# Designing a Minibinder for Uracil-DNA Glycosylase

How does a small helical protein hold a surface where oily and charged side chains lie side by side? Covering nonpolar groups releases water, but covering a charge is costly unless a partner replaces that water. Our site, on a bacterial uracil-DNA glycosylase, poses this problem with a helix, a strand and loops that mix valines, leucines and aromatic rings with arginines and acids.

The target sequence is: MVPPVVVGQPVVSPVYLVGQAPGAKEGALGRPFAWTAGRTMFRWFANIGLDEETFRERVYMAAVCRCFPGKNPKGGDRVPAPQEIERCSVWLRTELDLLRPALIIPVGKLAASRFLTFGQLGDVVGKRHRVELGGVRTDLIPLPHPSGASTWHRREPGRSLLEQALGLIHSHPAWRSLCDWNAR

The starting binder, 92 residues long, is: SDDIPGETPEEKAARQKRNGPMLRATLKLFDRVIEHTARRLRANGESTEAGRQAAKERFRRIMTRLRREIGVTKKDKREAEELFERMLDRYL

The predicted pose of the binder on its target:
Amino acid sequence: MVPPVVVGQPVVSPVYLVGQAPGAKEGALGRPFAWTAGRTMFRWFANIGLDEETFRERVYMAAVCRCFPGKNPKGGDRVPAPQEIERCSVWLRTELDLLRPALIIPVGKLAASRFLTFGQLGDVVGKRHRVELGGVRTDLIPLPHPSGASTWHRREPGRSLLEQALGLIHSHPAWRSLCDWNAR
Amino acid sequence: SDDIPGETPEEKAARQKRNGPMLRATLKLFDRVIEHTARRLRANGESTEAGRQAAKERFRRIMTRLRREIGVTKKDKREAEELFERMLDRYL
């Protein structure tokens, strides 16, 4: 894993977004989802009521791994190894115990796999899943990874499943509370 | 003790360097959670000894996990727990 650690703002939120890991650019920029995939993702959320800066202030942004994993020898970002995922999992568990969110939004297959068992991402995107975490009932609404290298969310059925997932998030009481947030 | 059996001094230093930034980020979140917890207890009329004790126990479980999984020392755990109690009382 390559320093630095990348974390979102320390906001107490009913909504918890969890991605896979920072990319190479996010370490230098010091913000999760700070590069091209982030632009796509924030466009999705802006369409359901929260622009990027408001999202960053009101949603807890996390990742399965908190540092850039490095590059593959063949190019592209390395996927974290199982041992790295397990070592990092203490931070995810600690944050979930602290925040006890009503809604978790895993972004991409690796993040979703920390909470759900499935074969294909299409099996779980577009649905609301109910899980129990530390005795607390929590909703999960997974999203596809917004990477431009993936065309999954731009073609059917992925496009419709993404639209369904965003609709479920938009109507979720936890998300509604962020849209109606009275900042202190 | 924060020693791991068989760990070299170099391995210990690398582990601490790896975990330090995340622990600091988690402690910032924790401060916000304490304030939020106190506000909720007051708003719900639950600024009682039972409410205070439930919050303390939740924090102790989290610190026990951190000690077990990332090697937070007994001293650091105790100090964090004492800080939590002072801050909770301050916000209540």

All structures and binding outcomes here are computational estimates, and none has been measured. Each mutant is compared with the baseline, the best design up to that point.

## The middle of helix 1

Against the target, p.Leu29Tyr makes for a far worse predicted binder. Leu29, in binder helix 1, nestles among target Pro10, Tyr60, Leu98 and Leu99. Tyrosine keeps the first two but loses both leucines, and binder Phe30 also leaves target Leu98. A long, rigid ring probably fits this spot less well than a compact, branched chain.

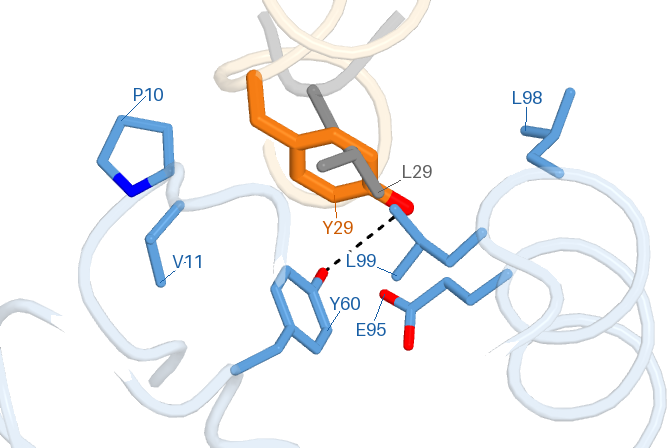
The p.Leu29Tyr edit near target Pro10, Tyr60, Leu98 and Leu99, with the old side chain gray, the new one orange and target residues blue. Here and below, any dashes link polar atoms that lie close in one sampled model; the text follows the consensus of the predictions, so the two can differ.

It seems that p.Leu23Gln, placed in the baseline, is unfavorable to predicted binding. At this helix 1 position, leucine and glutamine both only graze target Trp91, so the contacts do not explain the loss.

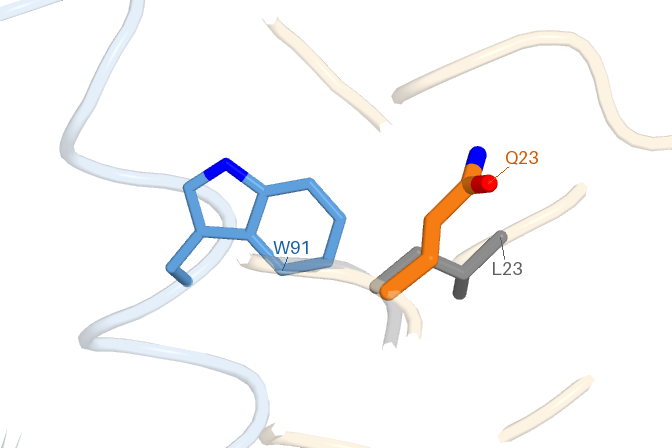
The p.Leu23Gln edit beside target Trp91.

The mutant combining p.Leu29Phe, p.Ile62Val and p.Leu66Phe is predicted to bind far less strongly. No reliable placement on the target emerges. In the baseline, binder Ile62 in helix 2 rests on target Asp97 and Leu98, while binder Leu66 brushes target Val90, Trp91 and Thr94. Another ring at position 29 is suspect, but any of the edits could contribute.

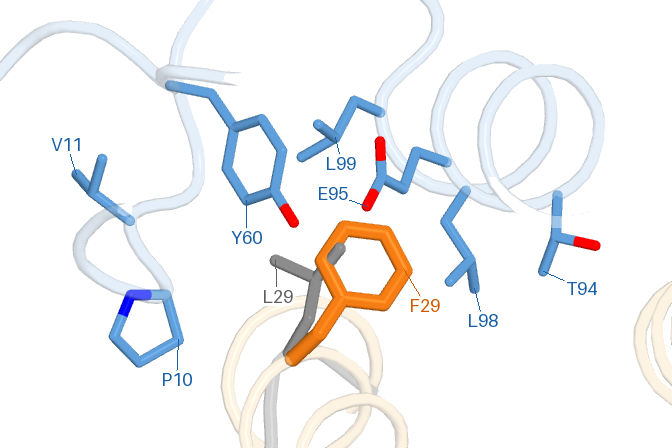
The p.Leu29Phe edit, laid onto the earlier pose, near target Pro10, Tyr60, Leu98 and Leu99.

## Around target Arg87 and Trp91

When introduced into this binder, p.Asn19Gln greatly improves predicted binding. Asn19 in helix 1 lies against target Trp91, whereas the longer glutamine only skims Trp91 and Arg87. Nearby, binder Arg18 leaves the like-charged target Arg87 and settles on target Met1 and Cys67, although binder Arg15 now approaches Arg87. The gain may come from this rearrangement, since glutamine itself touches so little. This mutant becomes the baseline.

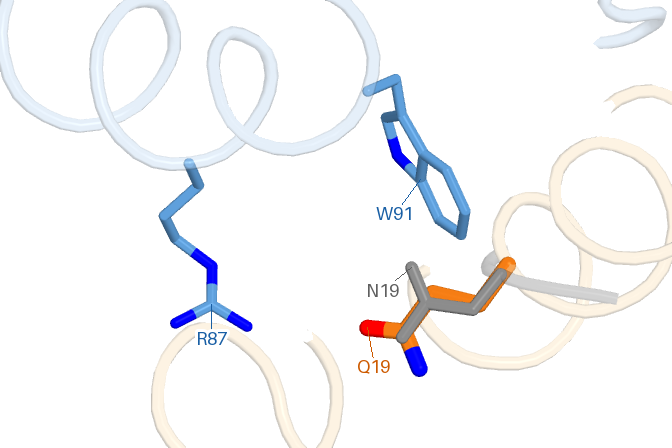
The p.Asn19Gln edit beside target Arg87 and Trp91.

Together, p.His36Arg, p.Ile70Val and p.Asp76Ser make for an essentially unchanged predicted binder. Arg36 in helix 1 adds a hydrogen bond to the backbone of target Val12 but nears the positive target Arg184. Val70 in helix 2 keeps target Val90 and Trp91 while losing isoleucine's packing and backbone hydrogen bond with target Arg87. Position 76, in helix 3, makes no lasting contact. Gains and losses may cancel, and the baseline stands.

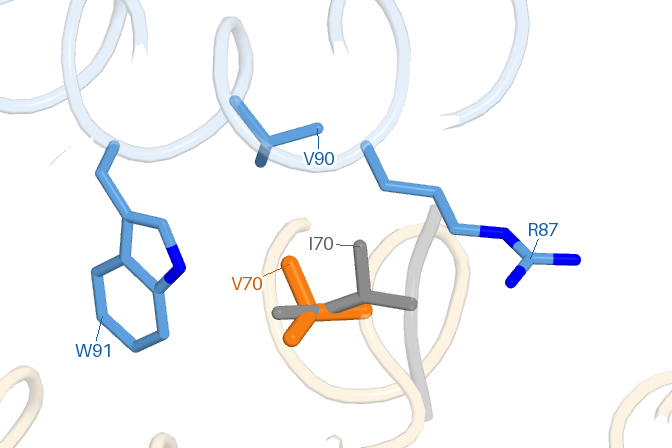
The p.Ile70Val edit beside target Arg87, Val90 and Trp91.

It seems that p.Met22Phe, p.Ala25Gly and p.Leu29Ala are jointly very unfavorable to predicted binding. The mutant has no dependable pose. In the baseline, the flexible binder Met22 reaches target Val5, Val7, Arg66 and Trp91, and binder Ala25 covers target Val7. Stiffening one side chain and trimming two plausibly spoils the fit of helix 1, and glycine may also loosen the helix.

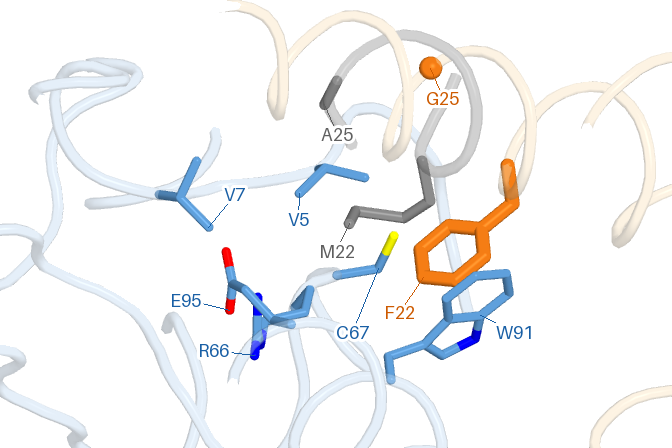
The p.Met22Phe and p.Ala25Gly edits near target Val5, Val7, Arg66 and Trp91.

The mutant carrying p.Arg15Lys, p.Glu69Leu and p.Ile70Leu is expected to bind about as strongly as the baseline. Binder Lys15 remains a positive charge near target Arg87, and binder Leu70 reproduces isoleucine's contacts. Leu69 in helix 2 stays on target Val90 but gives up the salt bridge to target Arg93. That bridge appears dispensable, perhaps because water competes for it. The edits are not kept.

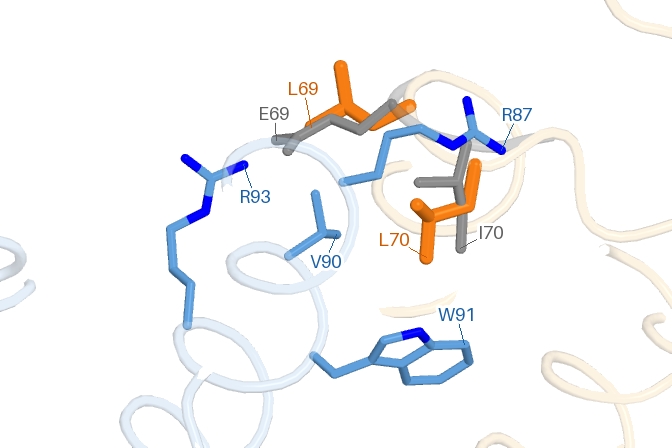
The p.Ile70Leu and p.Glu69Leu edits beside target Arg87, Val90, Trp91 and Arg93.

## Helix 1 and the target's N-terminal loop

When introduced together, p.Ile4Phe, p.Leu23Glu and p.Lys28Asn severely impair predicted binding. Phe4, in a binder loop, loses isoleucine's contact with target Arg87. Binder Glu23 still grazes target Trp91, and binder Asn28 still meets target Pro10. No single edit can be blamed, though a polar residue at position 23 again accompanies a loss.

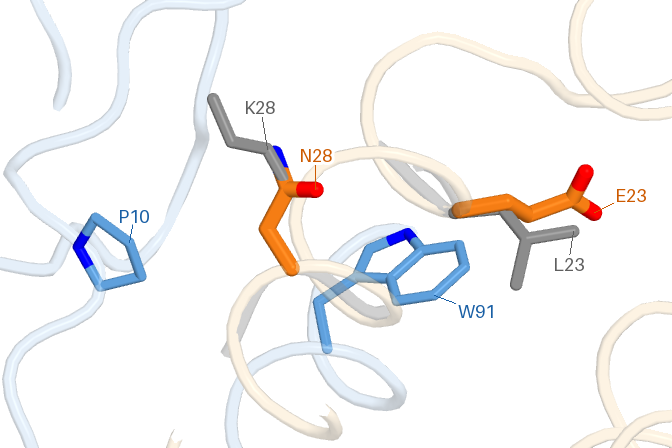
The p.Lys28Asn and p.Leu23Glu edits beside target Pro10 and Trp91.

Against the target, p.Arg18His, p.Arg32Gln and p.Val33Leu make for a much poorer predicted binder. With no trustworthy pose, we can only note what is at stake in helix 1: Arg18 on target Met1 and Cys67, Arg32 on target Pro10, and Val33 on target Leu98. Shortening the arginines may remove packing, or leucine may crowd its neighbors.

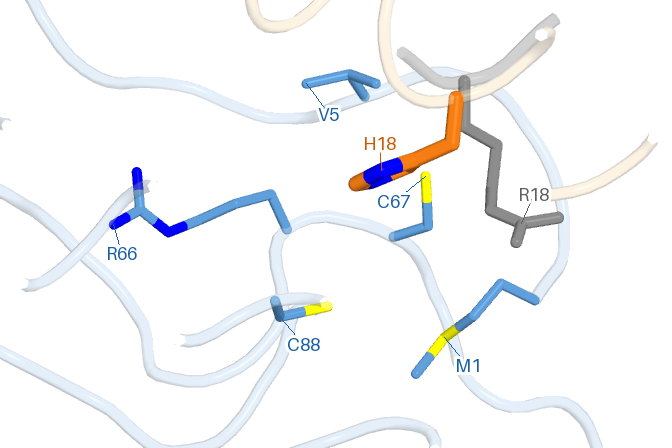
The p.Arg18His edit near target Met1, Val5 and Cys67.

It seems that p.Leu29Asp is, by itself, highly unfavorable to predicted binding. The binder no longer docks convincingly. Baseline Leu29 touches target Pro10, Tyr60, Glu95, Leu98 and Leu99, so aspartate would put a negative charge among nonpolar groups and beside another acid. Taken with the tyrosine result, this suggests the position needs both the right shape and an oily surface.

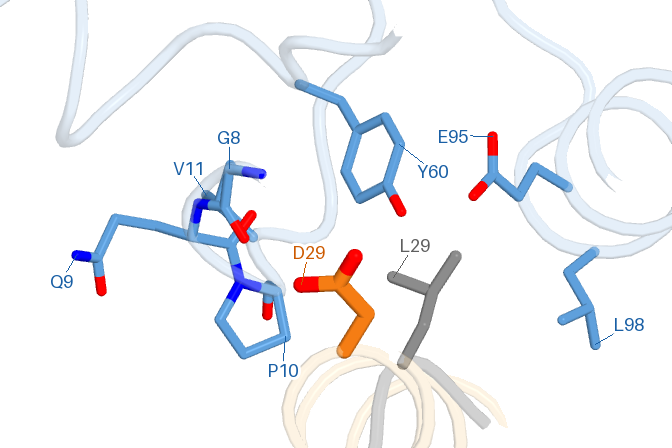
The p.Leu29Asp edit, laid onto the earlier pose, near target Pro10, Tyr60, Glu95 and Leu98.

The p.Gln19Asn, p.Pro21Met and p.His36Arg mutant is predicted to bind more strongly. The restored binder Asn19 returns to target Trp91. Met21 in helix 1 keeps proline's contact with target Val5 and extends to target Pro4, while binder Arg36 has only a glancing contact with target Val12. Binder Arg18 gains a hydrogen bond to the backbone of target Met1. Methionine's extra nonpolar reach is an attractive explanation, but no mutant isolates it. All three edits enter the baseline, so glutamine at position 19 is evidently not required in this setting.

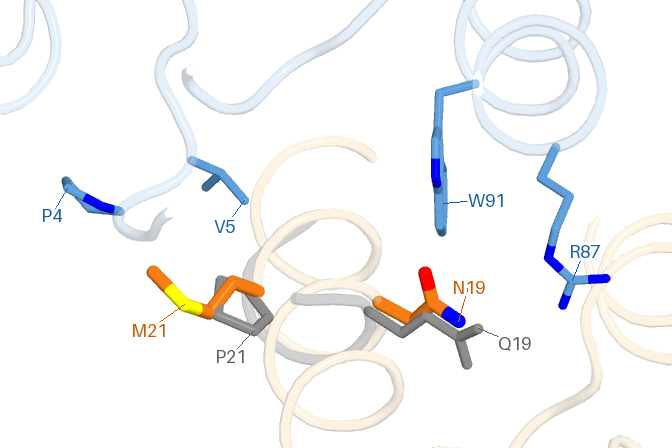
The p.Pro21Met and p.Gln19Asn edits beside target Pro4, Val5, Arg87 and Trp91.

When introduced into this binder, p.Met22His, p.Arg36Gly and p.Ile70Tyr impair predicted binding. Binder His22 keeps three of methionine's partners but loses target Val7, as does binder Ala25. Gly36 makes no steady contact. Binder Tyr70 retains its packing and trades the backbone hydrogen bond with target Arg87 for a hydrogen bond with target Trp91. Uncovering Val7 may be the cost, though the edits cannot be separated.

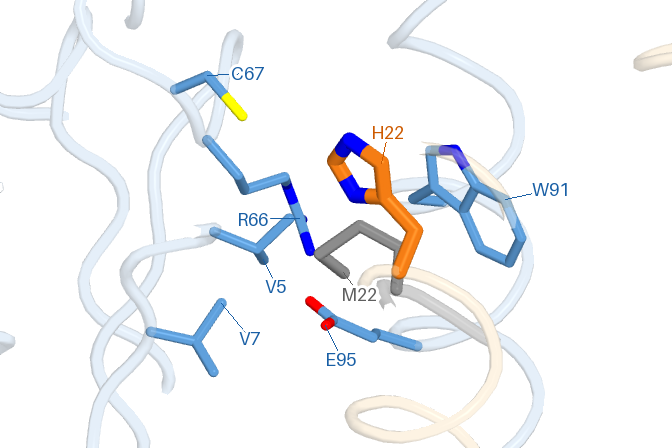
The p.Met22His edit near target Val5, Val7, Arg66 and Trp91.

Against the target, p.Arg18Gln, p.Arg36Gln and p.Glu69Lys make for a binder predicted to match the baseline. Binder Gln18 exchanges target Met1 for Val5 and keeps Cys67, while binder Gln36 rests on target Val12. Binder Lys69 holds target Val90 without the bridge to Arg93. Packing seems to matter more than charge at these positions, and the baseline is retained.

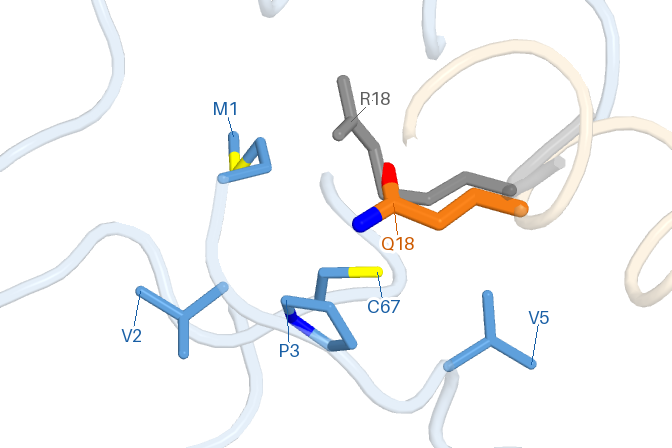
The p.Arg18Gln edit near target Met1, Val5 and Cys67.

## Around target Asp97 and Leu98

It seems that p.Arg61Lys is inconsequential for predicted binding. Arg61 in helix 2 forms a salt bridge with target Asp97 but lies near the positive target Arg100. Lysine does neither, so attraction and repulsion may vanish together. Binder Arg58 also gains hydrogen bonds to the target backbone at Asp97 and Leu98. The baseline keeps arginine.

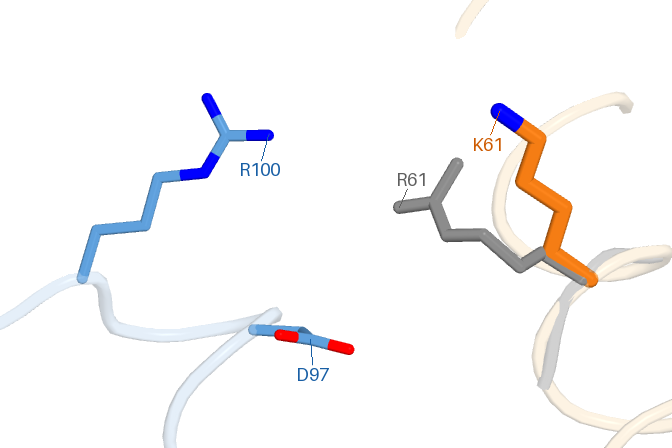
The p.Arg61Lys edit near target Asp97 and Arg100.

The p.Phe30Leu mutant is expected to bind about as strongly as the baseline. Phe30 in helix 1 leans on target Leu98, which the smaller leucine hardly reaches. Binder Leu29 and Val33 also cover Leu98, which may make the ring redundant. The edit is not carried forward.

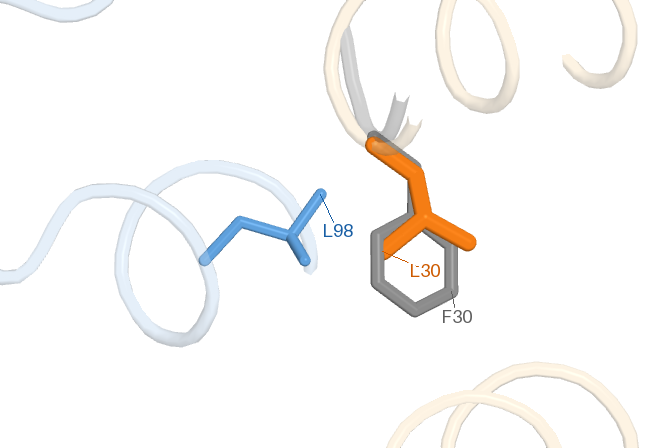
The p.Phe30Leu edit beside target Leu98.

When introduced together, p.Arg36Lys, p.Arg58Ile and p.Arg65Glu have no clear effect on predicted binding. Binder Lys36 lies on target Val12. In helix 2, Ile58 sheds the repulsion from target Arg100 but loses most of its contact with target Leu98. Binder Glu65 stays on target Val90, replacing arginine's bonds to target Thr94 and Asp97 with a salt bridge to target Arg93. With both charges on offer, this stretch apparently accepts either sign. The baseline is unchanged.

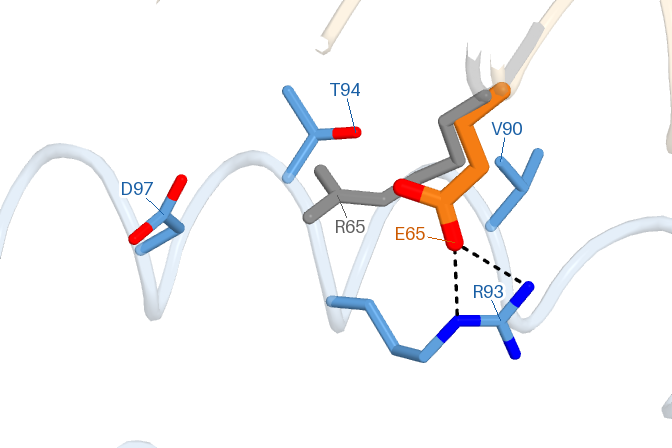
The p.Arg65Glu edit near target Val90, Arg93, Thr94 and Asp97.

Against the target, p.Ile4Glu, p.Ile62Met and p.Leu66Arg make for a worse predicted binder. Binder Glu4 scarcely meets target Arg87, and binder Met62 keeps target Thr94 but loses Leu98. Binder Arg66 abandons leucine's packing on target Val90 and Trp91, forming a salt bridge with target Glu86 while nearing the like-charged Arg93. The new ion pair probably cannot repay the combined loss of packing.

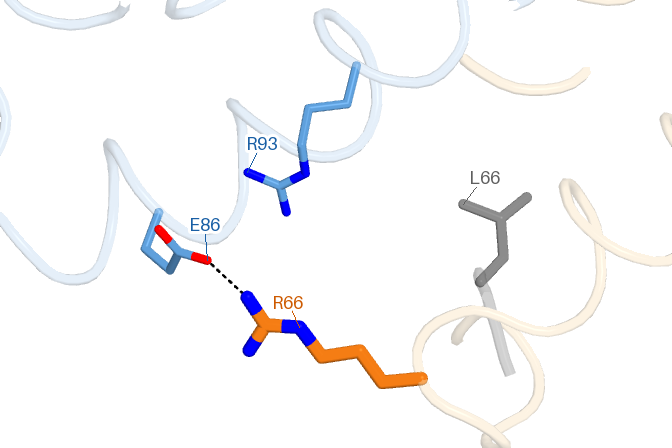
The p.Leu66Arg edit, with the old binder laid onto the new pose, near target Glu86 and Arg93.

## The whole interface

The best design differs from the start only by p.Pro21Met and p.His36Arg. It is predicted to bind far better, with a confidently modelled interface.

Its sequence is: SDDIPGETPEEKAARQKRNGMMLRATLKLFDRVIERTARRLRANGESTEAGRQAAKERFRRIMTRLRREIGVTKKDKREAEELFERMLDRYL

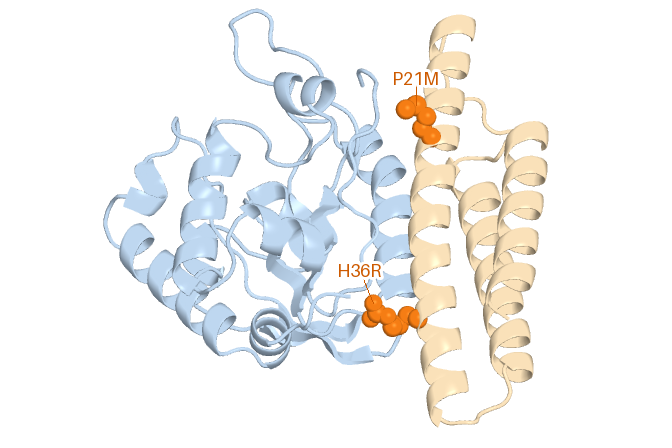
The final complex, with the target pale blue, the binder pale orange and side chains that differ from the start as orange spheres.

The predictions favor a binder that covers this site's nonpolar surface with well-fitted side chains. The clearest preference is for leucine at binder position 29, among target Pro10, Tyr60, Leu98 and Leu99. Binder position 23 also prefers leucine to glutamine. Evidence from combined edits supports flexible methionines at binder positions 21 and 22, alanine at 25, and aliphatic residues at 62, 66 and 70, along the target helix bearing Val90, Trp91 and Leu98.

Binder position 19 can take either amide, depending on its context. The charged positions 58, 61, 65 and 69 appear tolerant, as does position 36. The predictions argue against rings or charge at position 29, polar residues at 22 and 23, and giving up nonpolar packing to gain a salt bridge.